# Shaping a nanobody against an AlpA family regulator

The target is an AlpA family transcriptional regulator from Succinatimonas hippei, or possibly one domain of it. The binding site is mostly helical, with some adjoining loop residues.

Target sequence: MPKEKLLRPKQTAEMLGCGVSTLWRWVKTLDNFPQPKKISSKITVWKESDLLSWIEQKFSKDEFHA

Starting nanobody: QVQLVESGGGLVQAGGSLRLSCAVSGRTSSVLIVGWFRQAPGKEREFVATILWSSGSTLYADSVKGRFTISRDTAKNMVFLQMNSLKIEDTALYYCAVAERFLLGRERSESAYAYWGQGTQVTVSS

Structure prediction before any mutation:
């Protein structure tokens, strides 16, 4: 039984509000950006937990002001 | 689609407290961020607070920091806004909103949120 949600490139791009080509550019260019895993010759996926951790990191960078 | 219903608004004296609730239903598995916004008469709708659904990490507008607390209950699909030390300036129609996408740097912008409730009125009197 699956215990981890896996997202394909289009789903990942939608979650991040970007196009698929931008997603692949981010894989190559952004520090600590979640790396996909190839699970078959035709299927590449991201772990949702990795994407959420990256979002968390970016979310916390918007500092509170007193 | 996602549906949002706010409750808990009302009339309260300055210095008092109020707790707002937002019930989230429908396609709840796609909820990424839930925020509170408010609109006072004659003013633009403004950001109040937001929470990352997965971790509970929070962001606040400077005007409410230290007085308001956003929280969520993932088991009940609820988001709350605890409002303490209320001021007359807090009088507004309060909206909850959901984002299904993470638009980097726009967490405080209403344009990042796709689904909105009808709002609940908070009136702070002297």
């Amino acid at each position: 039984m699956p215990k981890e949600k896996l997202l394909r490139p289009k789903q990942t791009a939608e979650m991040l509000g970007c196009g698929v080509s931008t997603l692949w550019r981010w894989v190559k260019t952004l520090d600590n950006f979640p790396q996909p895993k190839k699970i078959s010759s035709k299927i590449t996926v991201w772990k949702e937990s990795d994407l959420l951790s990256w979002i968390e990191q970016k979310f916390s960078k918007d500092e509170f002001h007193a | 689609q996602v549906q949002l219903v706010e409750s808990g608004g009302g009339l309260v004296q300055a210095g008092g407290s109020l707790r707002l609730s937002c019930a989230v239903s429908g396609r709840t598995s796609s909820v990424l961020i839930v925020g509170w916004f408010r609109q006072a008469p004659g003013k633009e709708r403004e950001f109040v607070a937001t929470i990352l659904w997965s971790s509970g990490s929070t962001l606040y507008a400077d005007s409410v920091k230290g007085r308001f607390t956003i929280s969520r209950d993932t088991a009940k699909n609820m988001v709350f806004l605890q409002m303490n030390s209320l001021k007359i300036e807090d009088t507004a129609l309060y909206y909850c909103a959901v984002a299904e996408r993470f638009l980097l740097g726009r967490e405080r912008s209403e344009s990042a949120y796709a689904y909105w409730g009808q709002g609940t009125q908070v009136t702070v009197s002297s």

Numbering is sequential along each chain, without any antibody scheme. All structures and outcomes here are computed, so effects on binding are plausible estimates rather than measurements.

At the start, the nanobody's three binding loops (CDR1, CDR2 and CDR3) touch the target around Met15 and from Leu52 to Asp62. Every mutation is in the nanobody, and each candidate is built from and compared with the current lead, initially the starting design.

## Candidate 1

What happens on mutating leucine 59 to lysine in CDR2?

Result: The modelled interaction gets stronger, and this becomes the current lead. Leucine rests against the target's Phe59 and Asp62. Lysine keeps both contacts, adding a salt bridge to Asp62 and a hydrogen bond to the Phe59 backbone. Its long chain and positive tip probably suit this greasy but acidic spot.

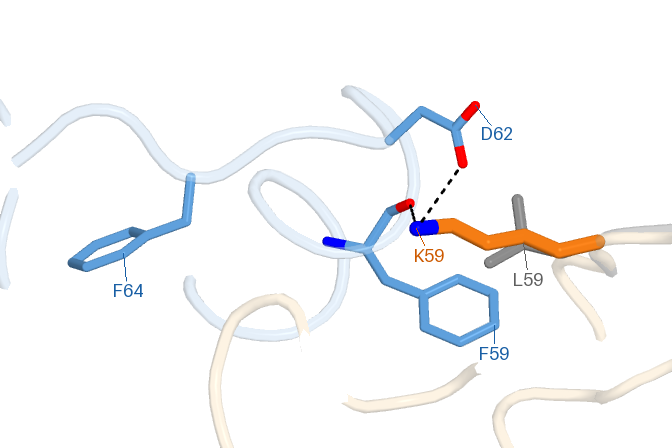
Leucine 59 to lysine near the target's Phe59, Asp62 and Phe64, with the old side chain gray, the new one orange and target residues blue. Throughout, dashed lines are the polar contacts of just the one model drawn; the text follows the consensus of the predictions, so the two can differ.

## Candidate 2

How does arginine 101 to alanine, in CDR3, compare?

Result: The score is essentially unchanged, so the lead stays. Arginine lies against the target's Glu14, whereas alanine only grazes Glu14, Met15 and Gly17. The long, charged side chain apparently contributes little.

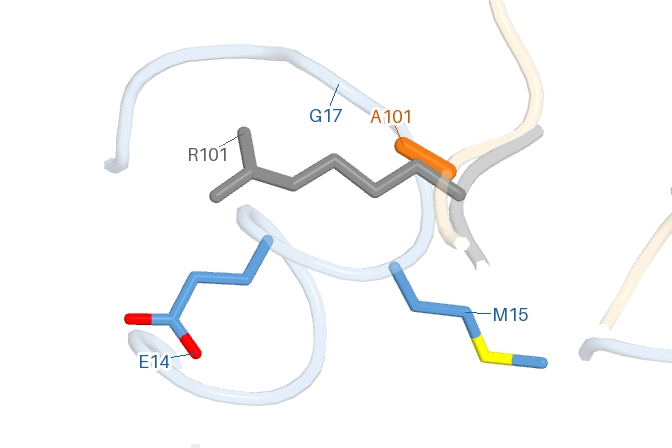
Arginine 101 to alanine beside the target's Glu14, Met15 and Gly17.

## Candidate 3

What follows from leucine 52 to tyrosine in CDR2?

Result: This candidate is far inferior by the score and is dropped. Leucine nestles against the target's Ile55, Glu56 and Phe59, but with tyrosine the nanobody cannot be placed reliably. A rigid ring may not fit a space that suits leucine's shape.

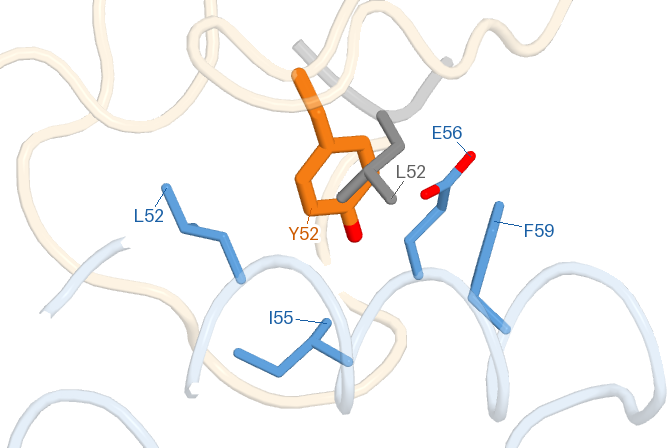
Leucine 52 to tyrosine among the target's Leu52, Ile55, Glu56 and Phe59.

## Candidate 4

What comes of serine 55 to asparagine in CDR2, with glutamate 100 to leucine in CDR3?

Result: The modelled interaction holds about level, and neither mutation is kept. Serine's hydrogen bond to the target's Glu56 gives way to simple contact, while the binder's Ser54 gains a bond to Glu56, perhaps compensating. Position 100 only brushes the target's Met15 either way.

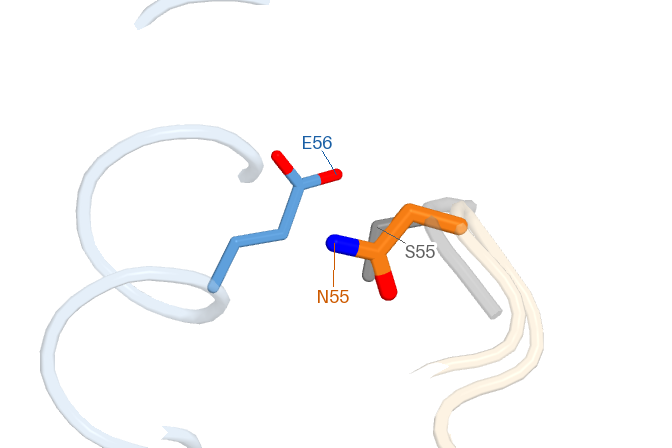
Serine 55 to asparagine next to the target's Glu56.

## Candidate 5

What is the effect of leucine 104 to proline in CDR3?

Result: By the score it is roughly a tie, and the lead stands. Leucine leans on the target's Lys58 and Phe64, while proline hardly reaches Phe64. A new hydrogen bond from the binder's Arg101 to the backbone of the target's Glu14 may offset the lost packing.

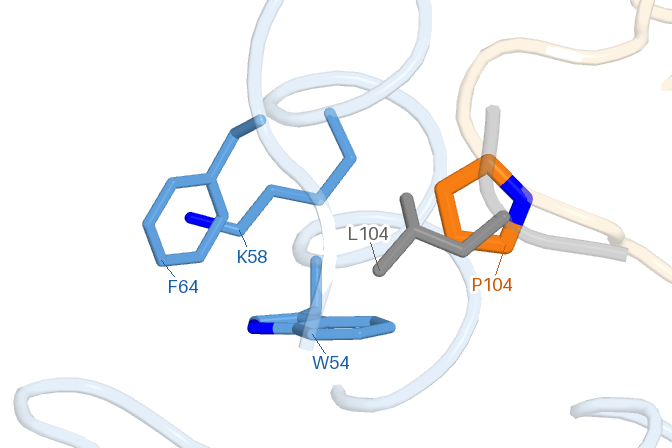
Leucine 104 to proline near the target's Trp54, Lys58 and Phe64.

## Candidate 6

How does valine 31 to isoleucine in CDR1 fare alongside serine 57 to glycine in CDR2?

Result: The modelled interaction gets weaker, so both are discarded. Position 31 has no consistent target contact in either form. Serine sits against the target's Phe59, which glycine scarcely touches. That loss is the likelier cause, though the mutations are not tested separately.

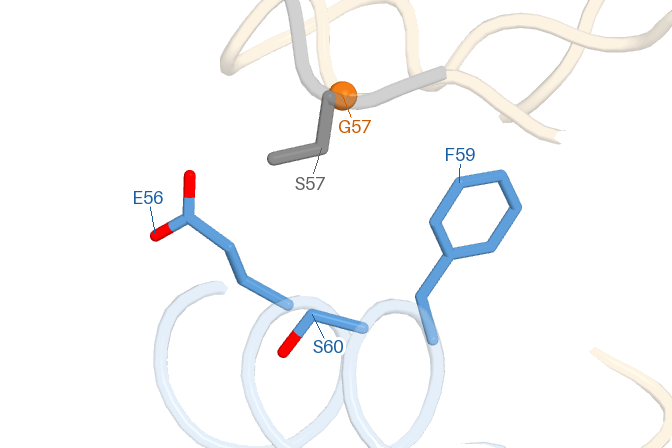
Serine 57 to glycine near the target's Glu56, Phe59 and Ser60.

## Candidate 7

What do threonine 50 to glutamate and serine 54 to glutamate do in CDR2?

Result: The pair is much inferior by the score and is rejected. Position 50 still meets the target's Phe59, but position 54 slips almost clear of the target's Leu52. The binder's Ile33 and Glu107 lose Phe59 and its Leu32 loses Met15, although its Leu104 gains Trp26. Negative charges probably sit poorly against hydrophobic residues, especially with the target's Glu56 nearby.

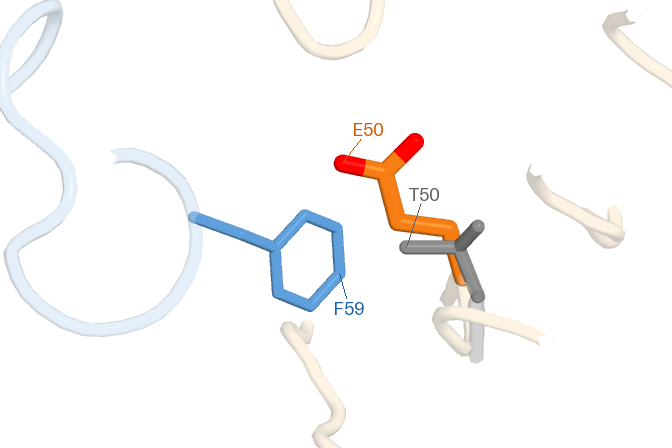
Threonine 50 to glutamate beside the target's Phe59.

## Candidate 8

What about leucine 32 to isoleucine in CDR1, plus leucine 52 to threonine in CDR2?

Result: The modelled interaction gets much weaker, and the lead is retained. In the lead, Leu32 touches the target's Met15 and the binder's Leu52 covers Ile55, Glu56 and Phe59. The candidate has no dependable binding position. Small, polar threonine may underfill that space, but isoleucine's different branching could also matter.

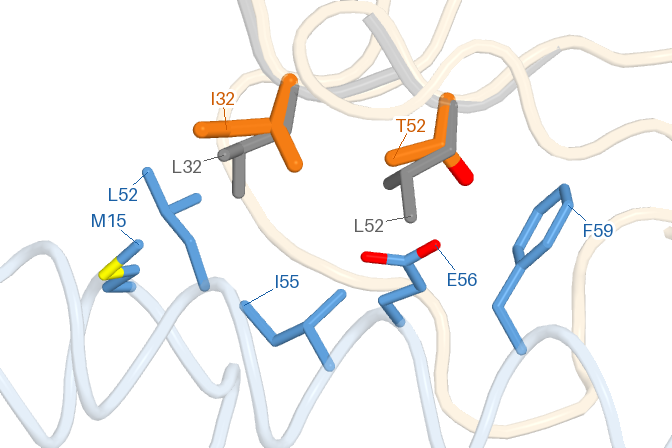
Leucine 52 to threonine and leucine 32 to isoleucine, laid onto the earlier design's pose, with the target's Met15, Leu52, Ile55, Glu56 and Phe59.

## Candidate 9

Where does serine 55 to histidine, in CDR2, leave the design?

Result: It is superior by the score and takes over as the current lead. Serine's hydrogen bond to the target's Glu56 goes, but the histidine ring lies against both Glu56 and the target's Leu52. Broader coverage seems to be the advantage, since asparagine in candidate 4 reaches only Glu56.

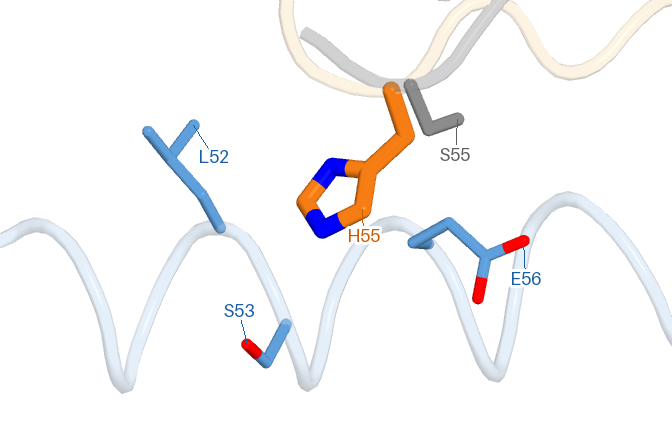
Serine 55 to histidine beside the target's Leu52, Ser53 and Glu56.

## Candidate 10

What happens with isoleucine 33 to threonine in CDR1 and phenylalanine 102 to tyrosine in CDR3?

Result: The modelled interaction weakens sharply, and neither is adopted. Threonine loses isoleucine's contact with the target's Phe59. Phenylalanine lies against the target's Ile55, Lys58 and Phe59, and its backbone hydrogen-bonds to that of Met15. Tyrosine lacks this bond and touches the target's Met15, Leu52 and Ile55. The nanobody shifts, shedding CDR2 contacts. Either added hydroxyl could be unsettling the hydrophobic center.

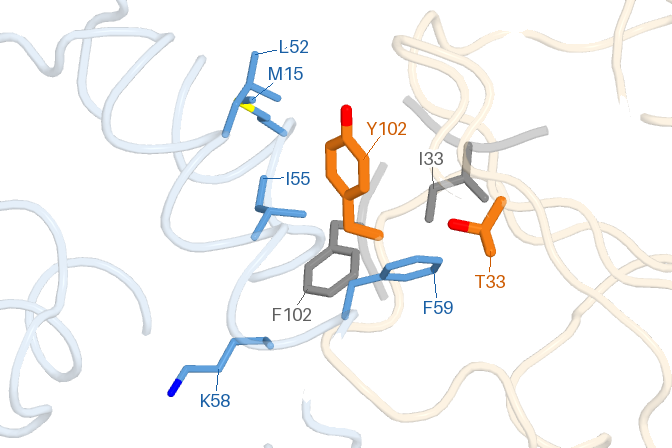
Phenylalanine 102 to tyrosine and isoleucine 33 to threonine, with the target's Met15, Leu52, Ile55, Lys58 and Phe59.

## Candidate 11

How does the design respond to leucine 52 to tryptophan in CDR2?

Result: It is far inferior by the score, so the lead stays. Leucine's fit against the target's Ile55, Glu56 and Phe59 gives way to an uncertain placement, as with tyrosine and the threonine-containing pair. Tryptophan is hydrophobic too, which suggests that size and shape matter here.

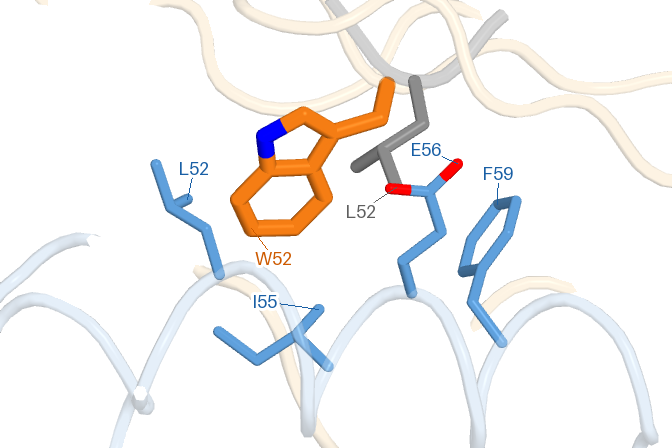
Leucine 52 to tryptophan among the target's Leu52, Ile55, Glu56 and Phe59.

## Candidate 12

What is the outcome of leucine 104 to methionine with glutamate 107 to glutamine, both in CDR3?

Result: The modelled interaction strengthens, and both enter the current lead. Leucine touches the target's Lys58 and Phe64, while flexible methionine reaches Trp26, Trp54 and Lys58. Glutamine keeps glutamate's contact with the target's Phe59 without placing a negative charge beside Asp62. Aromatic packing and relieved repulsion may both contribute.

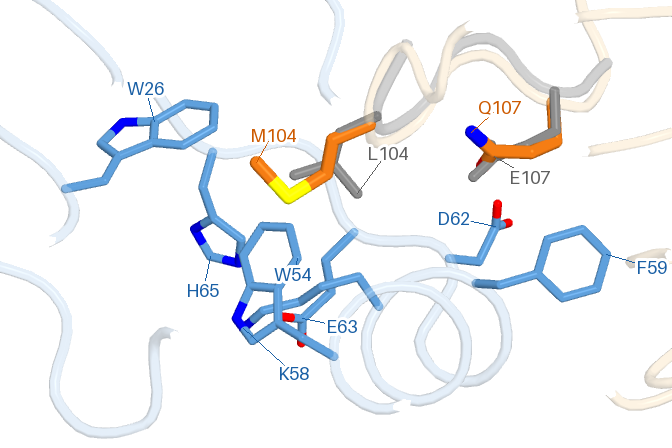
Leucine 104 to methionine and glutamate 107 to glutamine, with the target's Trp26, Trp54, Lys58, Phe59 and Asp62.

## Candidate 13

What follows from histidine 55 to serine in CDR2 and methionine 104 to leucine in CDR3?

Result: This double reversion is inferior by the score and is set aside. Serine regains its hydrogen bond to the target's Glu56 but loses the target's Leu52. Leucine keeps the target's Trp54 and Lys58 but misses Trp26, and the binder's Ile33 leaves Phe59. Reduced packing is a plausible cause, though methionine's share remains unresolved.

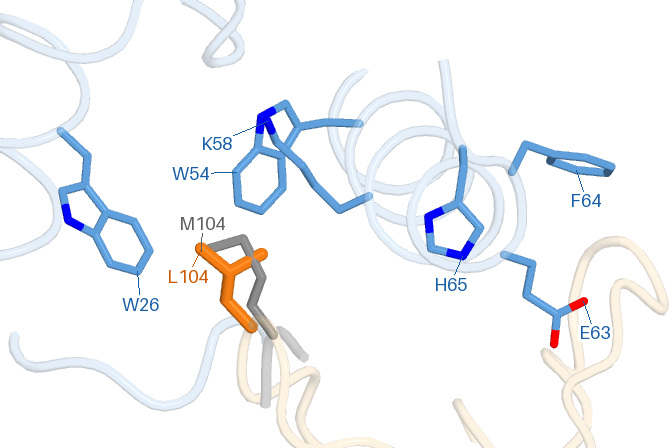
Methionine 104 to leucine near the target's Trp26, Trp54, Lys58 and Phe64.

## Candidate 14

How do isoleucine 33 to asparagine in CDR1 and glycine 105 to arginine in CDR3 fare?

Result: The modelled interaction is far weaker, leaving the lead in place. Isoleucine rests on the target's Phe59 and glycine skims Phe64, but the candidate finds no reliable position. Polarity at 33 is again suspect, as is bulk at 105.

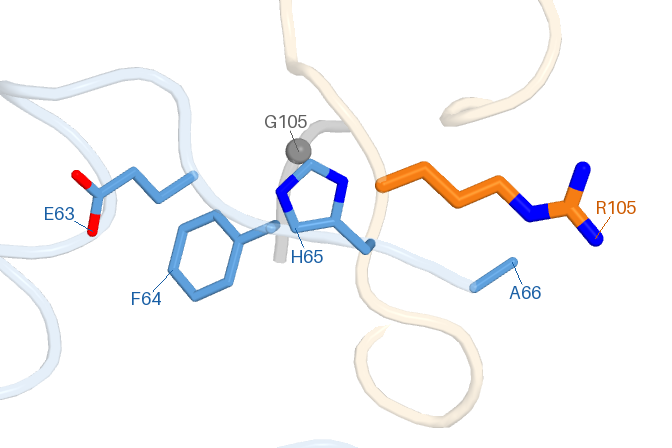
Glycine 105 to arginine near the target's Glu63, Phe64, His65 and Ala66.

## Candidate 15

What does glycine 105 to leucine do in CDR3?

Result: By the score it is inferior, and glycine stays. The faint contact with the target's Phe64 disappears, and leucine makes no lasting replacement. Contacts explain little here, but the loop may need glycine's flexibility or small size.

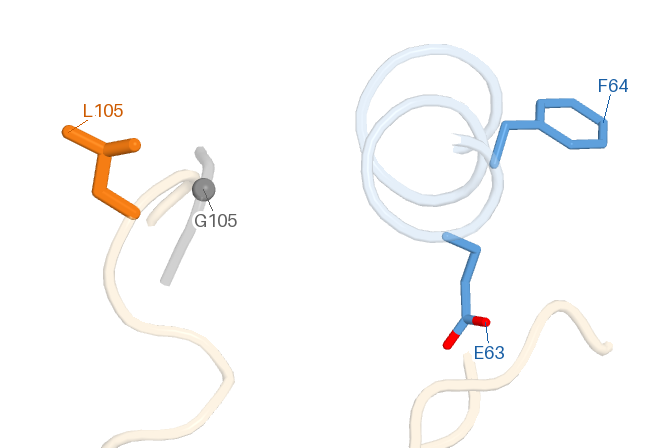
Glycine 105 to leucine near the target's Glu63 and Phe64.

## Candidate 16

What comes of arginine 101 to glutamine with leucine 103 to proline, both in CDR3?

Result: The modelled interaction gets stronger, making this the current lead. Arginine touches the target's Glu14 and Gly17; glutamine keeps Gly17 and hydrogen-bonds to the Glu14 backbone. Proline gives up leucine's contact with Gly17 but may stiffen the loop. The binder's Phe102 trades the target's Phe59 for Leu16, its Lys59 moves a hydrogen bond to the Ser60 backbone, and its Leu52 loses Ile55. Neither mutation can be credited alone.

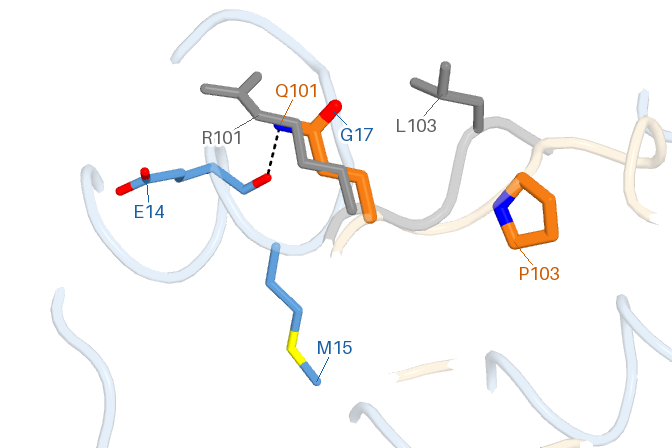
Arginine 101 to glutamine and leucine 103 to proline, with the target's Glu14, Met15 and Gly17.

## The final design

Candidate 16 is the best overall, far superior to the start by the score and with a confidently predicted interface. It carries the new residues His55, Lys59, Gln101, Pro103, Met104 and Gln107.

Final sequence: QVQLVESGGGLVQAGGSLRLSCAVSGRTSSVLIVGWFRQAPGKEREFVATILWSHGSTKYADSVKGRFTISRDTAKNMVFLQMNSLKIEDTALYYCAVAEQFPMGRQRSESAYAYWGQGTQVTVSS

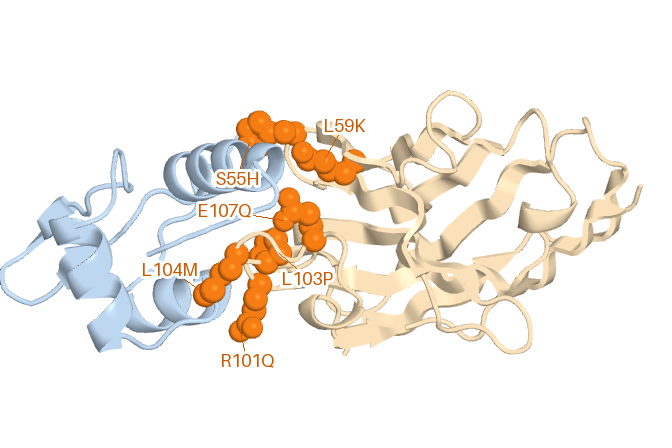
The whole final complex, with the target pale blue, the binder pale orange and side chains that differ from the start as orange spheres.

## What this target wants

The predictions favor a snug hydrophobic center. The binder's Ile33, Thr50, Leu52 and Ser57 gather around the target's Phe59, while its Leu32 and Phe102 cover Ile55. Phe102 also makes a backbone hydrogen bond to the target's Met15.

At the edges, they favor reach and matched polarity: histidine at 55 over the target's Leu52 and Glu56, and lysine at 59 pairing with Asp62, as the binder's Arg108 also does. With credit shared between paired mutations, they favor methionine at 104 against the target's Trp26, neutral glutamine at 107 near Asp62, and glutamine at 101 with proline at 103.

They disfavor aromatic rings at binder position 52 and replacing glycine 105 with a large residue. On the evidence of pairs only, they also argue against threonine at 52, polar residues at 33, tyrosine at 102, glycine at 57 and acidic residues at 50 and 54.